# Editing a nanobody against a phasin domain-containing protein

A lone phenylalanine is the only aromatic residue in a mostly helical, largely polar site on the target, a phasin domain-containing protein from Rhodobacterales. All structures and binding effects described here were computed rather than measured, and may be mistaken.

Target sequence: MAEAMMALNPAMTKAWLEMMSSSAHFMADRLQQDLETQKAILACKTPMELLQVQSAFFKTAIEQYTEYAMRLKETMTSATEETIKGARTDHSRGYDDVPL

Starting nanobody: QVQLVESGGGLVQAGDSLRLSCAASGRTEILTGVAWFRQAPGKEREFVAAINRSRGSTYYADSVRGRFTISKDNAKNTVNLRMNSLKSEDTAIYYCAAALVFSSSVGTRPDQYQYWGQGTQVTVSS

This is the structural model for those sequences.
Amino acid sequence: MAEAMMALNPAMTKAWLEMMSSSAHFMADRLQQDLETQKAILACKTPMELLQVQSAFFKTAIEQYTEYAMRLKETMTSATEETIKGARTDHSRGYDDVPL
Amino acid sequence: QVQLVESGGGLVQAGDSLRLSCAASGRTEILTGVAWFRQAPGKEREFVAAINRSRGSTYYADSVRGRFTISKDNAKNTVNLRMNSLKSEDTAIYYCAAALVFSSSVGTRPDQYQYWGQGTQVTVSS
């Protein structure tokens, strides 16, 4: 039932595709940042430099996850509103489209 | 320890070009990104442009895209901001900033940058 509902609901399908795209971009950004952070770690010469790089990595990662979560929430909110709008349009269409 | 020094600010006319330079010294090997921010009187500090040090990828605020160019000069260990077609709204103190960990998705936030220069004034008269 849920799978059939999602397949037949254009707004939820768009939201799913947007979430897949956002997830792919998020994962690519995370991987790229991990590689660049490894370069910075290898360049460290003191324990203090290492702590600074690790703290910056953690802080940046938290903010990237927060930004990603907010984007997903906005995508689902928009999809819900479009689903409600589409349901009202279909209901209203029923009485507007009756000429025989 | 990283020190950043901006140079190249000044007074120019609308439509002119100006080139800012950010010289980095000290332990620059641990930096992964460099950005320019600006702060106009009475406004919050805003992102202008950034460059990833290893890949050379560049990023711009919408308000400056197409007019400003950020670039790096590895031989001089500097990052430059070429500003063309300057407008009076570009008047601000321009700050160079450097990050230990750079991410394009959050790199517009000033709190992502651990090192800051003292700033250079750019004034564009109409």
């Amino acid at each position: 039932m849920a799978e059939a509902m999602m397949a037949l609901n254009p707004a939820m399908t768009k939201a799913w595709l947007e979430m897949m795209s956002s997830s792919a971009h998020f994962m690519a950004d995370r991987l790229q940042q991990d590689l660049e952070t490894q370069k910075a770690i290898l360049a460290c010469k003191t324990p203090m430099e290492l702590l600074q790089v690790q703290s910056a990595f953690f802080k940046t990662a938290i903010e990237q996850y927060t930004e990603y979560a907010m984007r997903l929430k906005e995508t689902m909110t928009s999809a819900t509103e479009e689903t409600i709008k589409g349901a009202r349009t279909d209901h209203s269409r029923g009485y507007d489209d009756v000429p025989l | 320890q990283v020190q950043l020094v901006e140079s190249g600010g000044g007074l120019v006319q609308a439509g002119d070009s100006l080139r800012l330079s950010c010289a980095a010294s000290g332990r620059t090997e641990i930096l992964t990104g460099v950005a320019w921010f600006r702060q106009a009187p009475g406004k919050e500090r805003e992102f202008v442009a950034a460059i990833n040090r290893s890949r050379g990828s560049t990023y711009y605020a919408d308000s400056v895209r197409g007019r400003f160019t950020i670039s790096k000069d590895n031989a001089k260990n500097t990052v430059n901001l070429r500003m063309n077609s300057l407008k009076s709204e570009d008047t601000a103190i321009y700050y160079c900033a450097a990050a230990l960990v750079f991410s394009s998705s959050v790199g517009t936030r000033p709190d992502q940058y651990q090192y800051w220069g003292q700033g250079t004034q750019v004034t564009v008269s109409s």

Residues are numbered sequentially along each chain, not by an antibody scheme. Each trial edited the binder, beginning from the best design so far, called the current lead.

## Trial 1: R27K and D111N

In CDR1, R27 formed a salt bridge with target E49 and a hydrogen bond to the target's A43 backbone. In CDR3, D111 paired with target K59. With lysine and asparagine substituted, predicted binding was weaker. N111 hydrogen-bonded to target K59 and E63, but K27 merely rested against E49. Losing both salt bridges probably outweighed the gains.

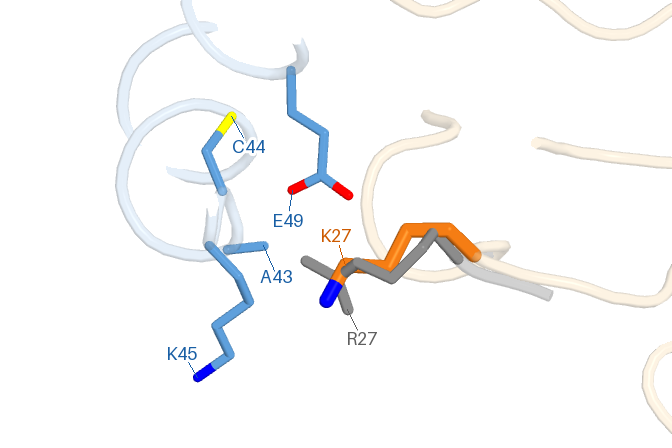
R27K, with the old side chain gray, the new one orange, and target A43, C44, K45 and E49 blue. These views use one predicted model apiece and draw its polar contacts as dashes; the discussion ignores those that don't recur across predictions.

## Trial 2: R27S and L100A

These edits shortened R27, the partner of target E49, and CDR3's L100, which lay against target Q52, V53 and A56. The variant came out behind in the prediction. It could not be placed reliably, so the loss of charge pairing and nonpolar contact is only a plausible cause.

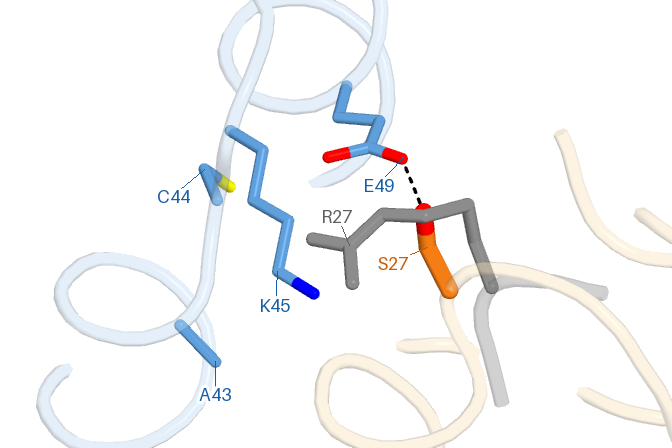
R27S near target A43, C44, K45 and E49.

## Trial 3: S54P and R109Y

CDR2's S54 grazed target E36 and K39, while CDR3's R109 formed salt bridges with target E63 and E67. Predicted binding was about the same after the edits, and neither was kept. P54 leaned on E36, and Y109 lay against E67 and hydrogen-bonded to it, perhaps offsetting the lost bridges.

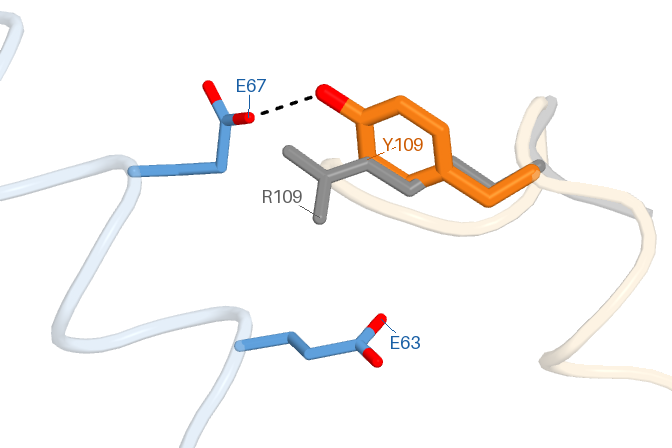
R109Y beside target E63 and E67.

## Trial 4: E29F and N52H

Rings replaced the binder's E29, at the fringe of target A43, and its N52, which hydrogen-bonded to target E36. The result was inferior by the score. No dependable structure emerged to show which edit was responsible.

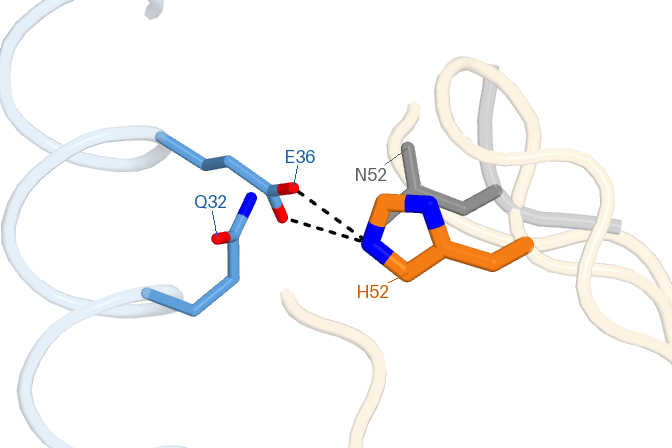
N52H with target Q32 and E36.

## Trial 5: L100I and F102Q

Both edits fell in CDR3, where L100 met target Q52, V53 and A56, and F102 skimmed target Q33 and E36. Predicted binding was far weaker. The arrangement of the complex was uncertain, though branching nearer the backbone or removing a ring might have reshaped the loop.

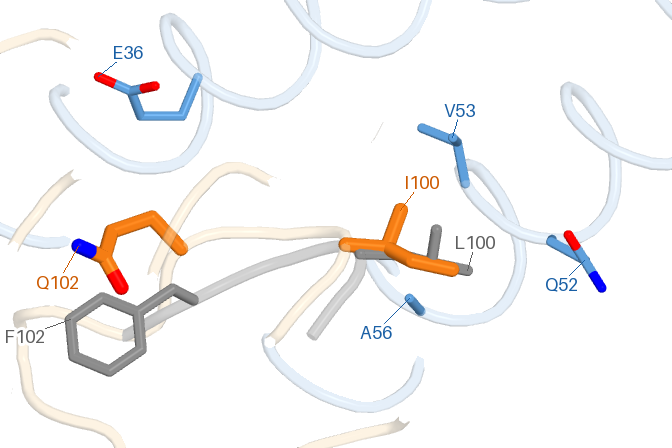
L100I and F102Q with target E36, Q52, V53 and A56.

## Trial 6: I30L and V106I

Conservative swaps altered CDR1's I30, which sat against target A43, C44 and E49, and CDR3's V106, against target E63 and Q64. The pair came out ahead in the prediction and became the current lead. L30 kept the same neighbors and I106 extended to target E67, although binder R109 lost its bridge to E63. A closer fit may explain the gain, but neither edit was tested alone.

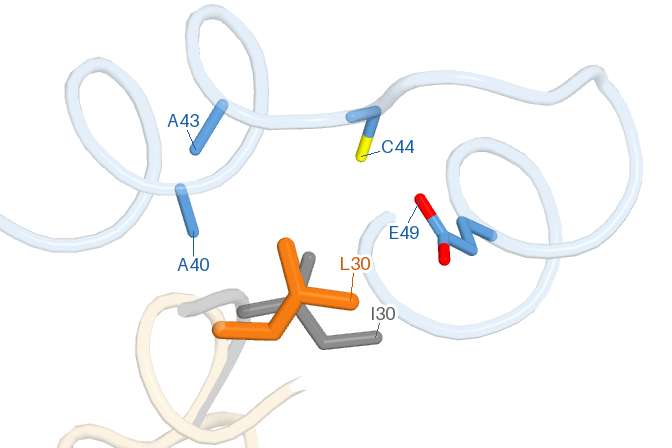
I30L among target A40, A43, C44 and E49.

## Trial 7: I106Q and Y115L

Within CDR3, I106 spanned target E63, Q64 and E67, and Y115 brushed target Q52. The edited binder was less likely to bind, by the model. Q106 hydrogen-bonded to E67, but L115 had no stable partner, and binder R27, L100 and S104 each lost a contact. Such scattered losses suggest that the whole interface shifted.

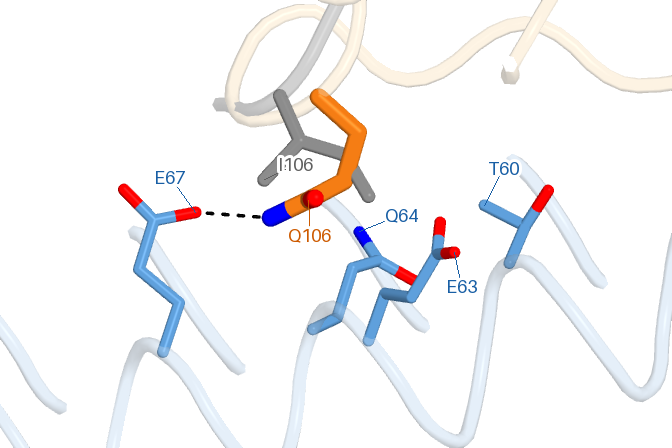
I106Q with target T60, E63, Q64 and E67.

## Trial 8: N52R

Arginine replaced the CDR2 asparagine that hydrogen-bonded to target E36. Predicted binding was stronger, and the edit was carried forward. R52 formed salt bridges with target D29 and E36 and a hydrogen bond to target Q32. Nearby, binder S54 settled against E36 while binder R55 eased off Q32. A long, positive side chain apparently suited this patch because it could reach both acids.

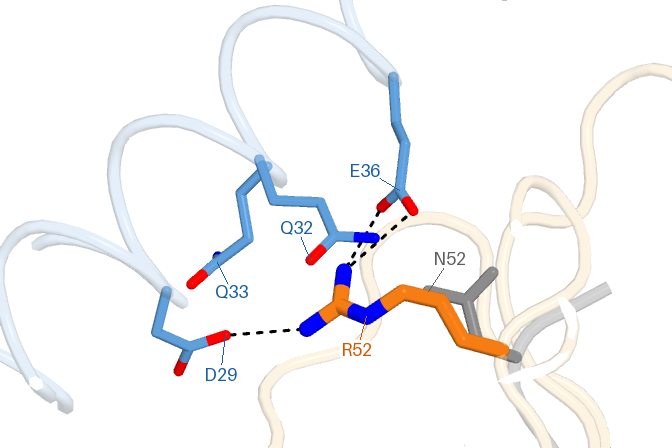
N52R facing target D29, Q32, Q33 and E36.

## Trial 9: T32D and I106L

The binder's T32, in CDR1, rested on target E36, and its I106 on target E63, Q64 and E67. By the score, the variant was inferior to the current lead. L106 kept those partners, but D32 put a negative charge beside E36, which lost its contacts with binder R52 and S54. Repulsion between the acids is the likelier cause.

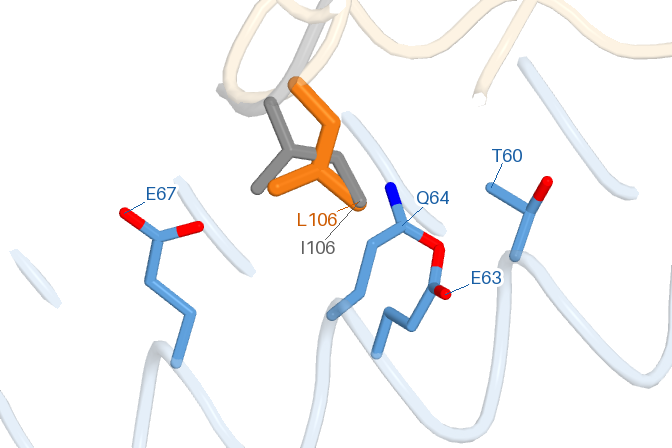
I106L alongside target T60, E63, Q64 and E67.

## Trial 10: R27F and S104R

R27 engaged target A43, K45 and E49, while CDR3's S104 hydrogen-bonded to target D29 through both backbone and side chain. Replacing them left the design far behind in the prediction, with no trustworthy placement. Phenylalanine cannot form a salt bridge, and arginine may have been too large for the serine's space.

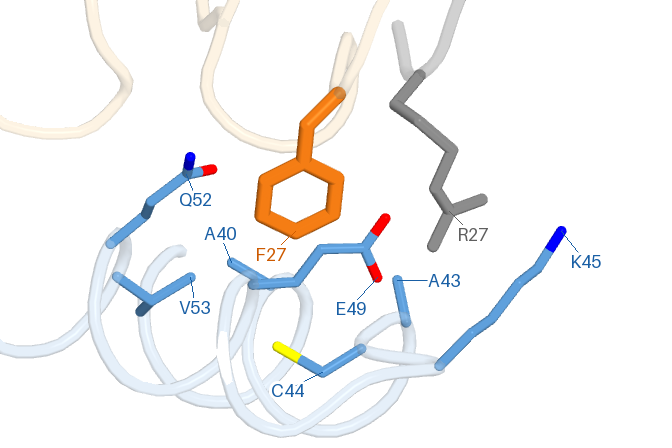
R27F with nearby target residues, including A43, K45 and E49.

## Trial 11: L30V and D111S

Smaller residues replaced L30, which contacted target A43, C44 and E49, and D111, whose backbone bonded to target K59 while its charge sat near target E63. Predicted binding weakened. S111 kept the backbone bond and binder R109 regained E63, but V30 hardly reached the target. Valine was probably too short.

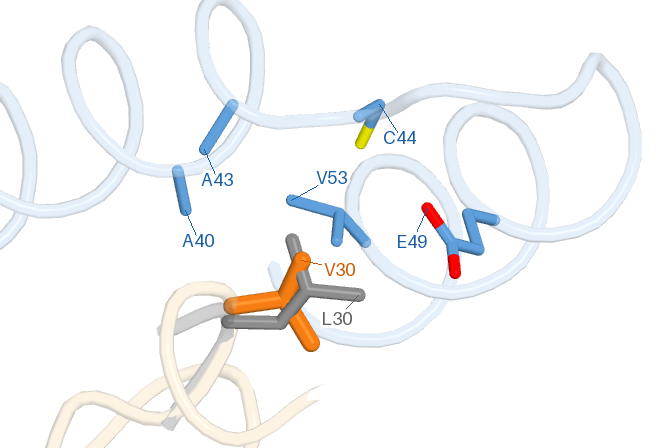
L30V among target A40, A43, C44, E49 and V53.

## Trial 12: L100F

Phenylalanine took the place of L100, which now touched target Q52 and A56. The model rated this variant less likely to bind. F100 added target V53, yet binder R52 lost close contact with target E36 and binder S105 lost a hydrogen bond to target D29. The ring may have disturbed the fit elsewhere.

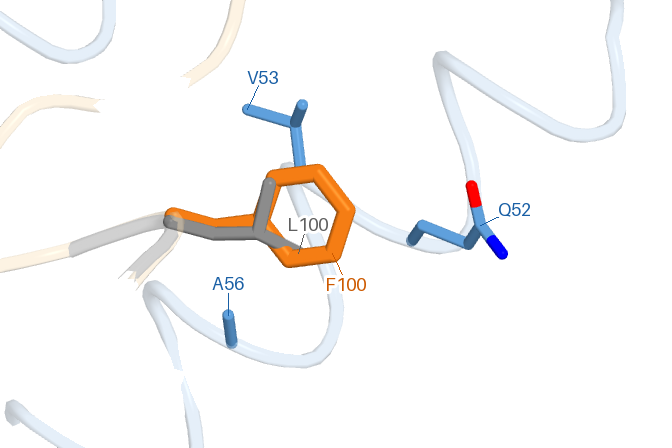
L100F against target Q52, V53 and A56.

## Trial 13: R55N and V101T

CDR2's R55 scarcely met target Q32, whereas CDR3's V101 nestled among target Q33, A56, T60 and F57, the site's phenylalanine. The edited design was superior by the score and became the current lead. N55 stayed peripheral. T101 kept valine's contacts and hydrogen-bonded to the F57 backbone, while the backbone of binder F102 gained a bond to Q33. Adding a hydroxyl within a similar shape plausibly helped, though R55N may have contributed.

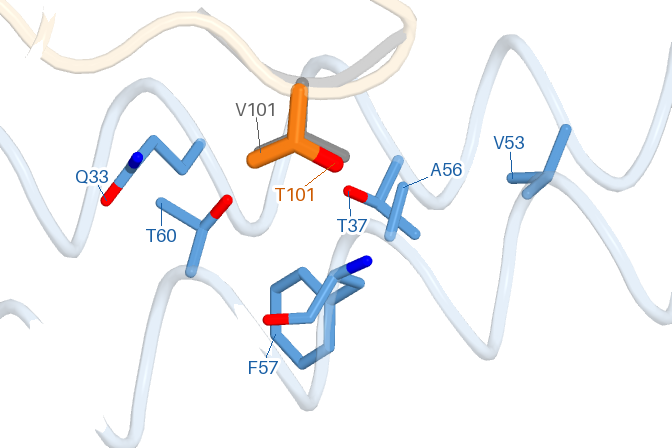
V101T amid target Q33, T37, V53, A56, F57 and T60.

## Trial 14: T101M

Methionine replaced the threonine bonded to the target's F57 backbone. It came out behind in the prediction. M101 reached target T37 but gave up that bond, and a hydrogen bond to target Q32 passed from binder R52 to S54. Extra bulk seemingly could not make up for the hydroxyl.

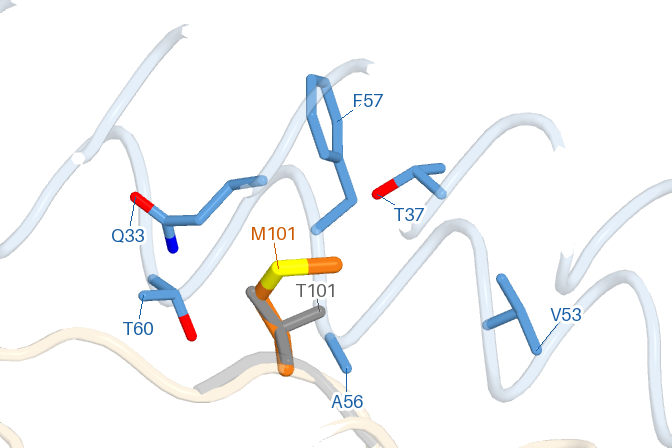
T101M amid target Q33, T37, V53, A56, F57 and T60.

## Trial 15: N55F and L100R

N55 lay at the edge of target Q32, and L100 against target Q52 and A56. With both enlarged, predicted binding was much weaker. The new contacts could not be established, but a cost at position 100 would fit the earlier variants that lacked this leucine.

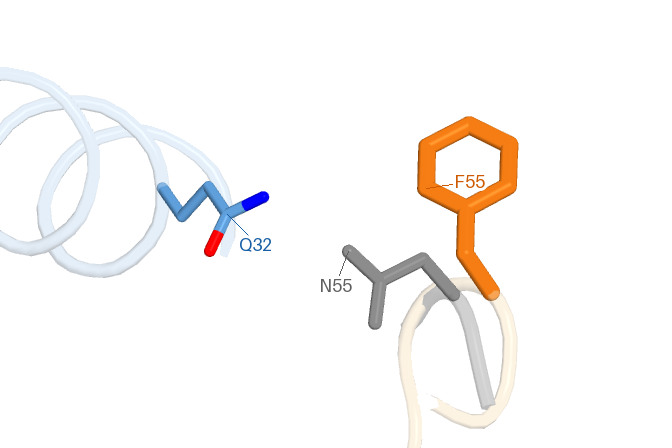
N55F near target Q32, with the variant laid onto the earlier design's pose.

## Trial 16: R52S

This edit removed the arginine linking target D29, Q32 and E36. The design became far less likely to bind, by the model. S52 made only glancing contact, and binder S104 lost its backbone bond to D29. Because the edit came alone, it is good evidence that arginine's reach and charge mattered.

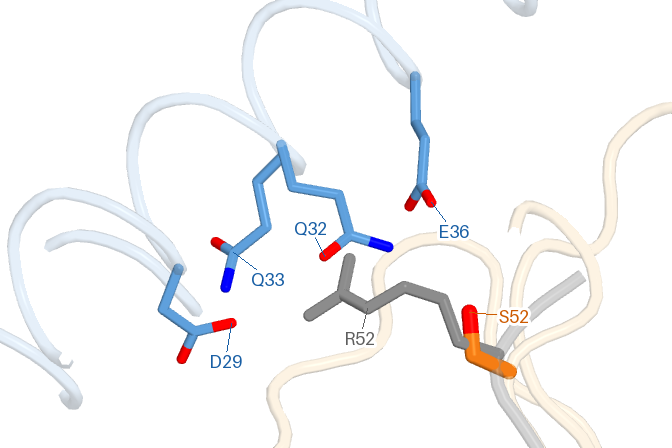
R52S facing target D29, Q32, Q33 and E36.

## Trial 17: S105A and I106E

In CDR3, S105 lightly touched target D29 and Q64, and I106 covered target E63, Q64 and E67. The replacements proved inferior by the score. A105 remained marginal, and E106 contacted only E63, a like charge. Repulsion and lost coverage probably outweighed a restored salt bridge between binder D111 and target K59.

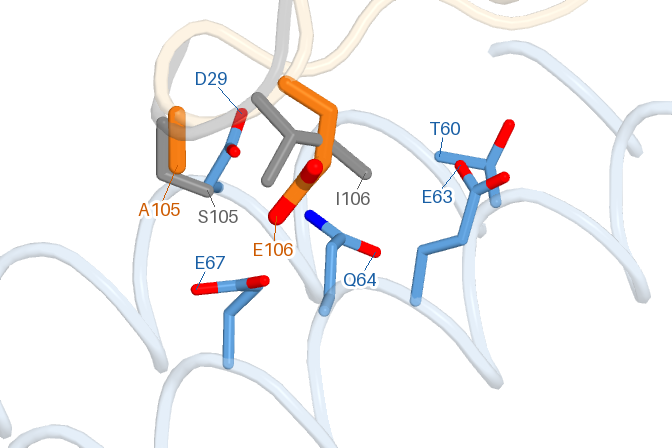
I106E and S105A with target D29, T60, E63, Q64 and E67.

## Trial 18: T101V and I106V

The original valines replaced T101, bonded to target F57, and I106, lying across target E63, Q64 and E67. Predicted binding was weaker. The F57 hydrogen bond vanished, as did binder F102's bond to target Q33, and V106 missed E63. Binder R109 and D111 regained salt bridges, apparently too little to compensate.

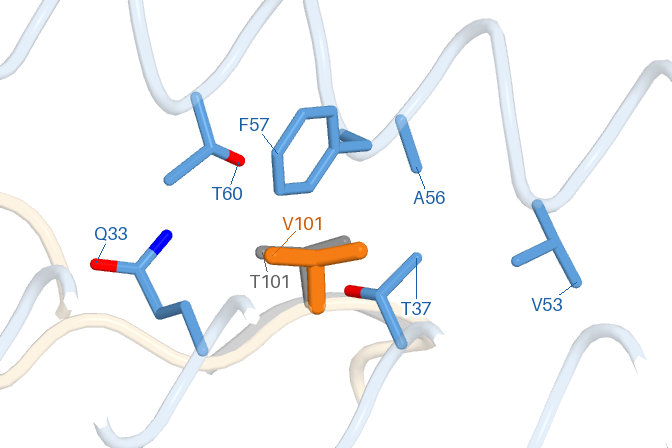
T101V amid target Q33, T37, V53, A56, F57 and T60.

## Trial 19: S54Y and F102Y

Tyrosines replaced S54, now hydrogen-bonded to target E36, and F102, whose backbone bonded to target Q33. This variant fell far behind in the prediction. Crowding is conceivable, but there was no reliable structure to explain the result.

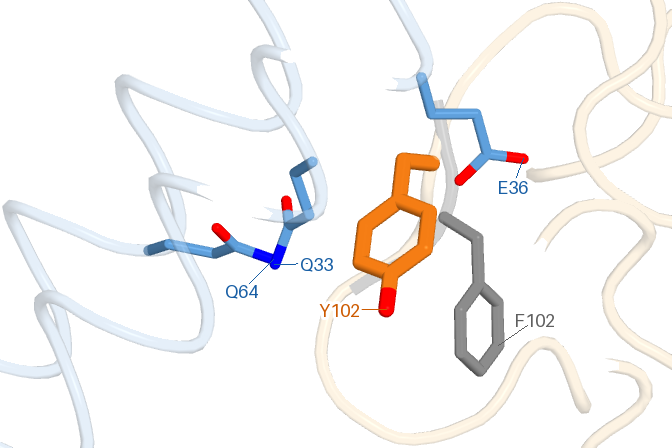
F102Y near target Q33, E36 and Q64.

## The final design

The best design came from trial 13 and carried I30L, N52R, R55N, V101T and V106I. It was far superior to the start by the score, with moderate confidence in its predicted interface.

Final sequence: QVQLVESGGGLVQAGDSLRLSCAASGRTELLTGVAWFRQAPGKEREFVAAIRRSNGSTYYADSVRGRFTISKDNAKNTVNLRMNSLKSEDTAIYYCAAALTFSSSIGTRPDQYQYWGQGTQVTVSS

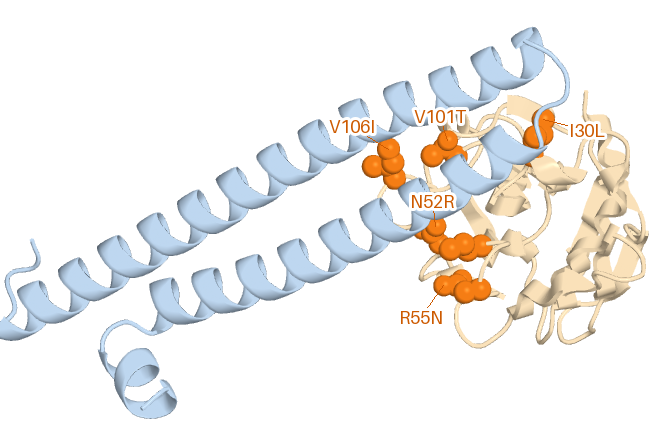
The final complex, with the target pale blue, the binder pale orange, and side chains that differ from the start as orange spheres.

## What this target wants from a binder

The predictions favored arginines facing the target's acids. The clearest case was binder position 52, spanning target D29 and E36. Binder R27 paired with target E49, and every variant lacking it fell behind, though each carried a second edit. Position 109 seemed more tolerant, accepting tyrosine alongside S54P.

Medium-sized aliphatic side chains were favored at other binder positions: leucine at 30 against target A43 and C44, leucine at 100 against target Q52 and A56, and isoleucine at 106 across target E63, Q64 and E67. At 101, the preference was for threonine, compact yet able to bond to the target's F57 backbone. Binder S54, S103, S104 and Q112 supplied further hydrogen bonds.

The predictions disfavored variants that put acids beside target E36 or E63, shortened binder residue 52, or replaced binder L100 or F102. A new local contact was often not enough when established ones were lost.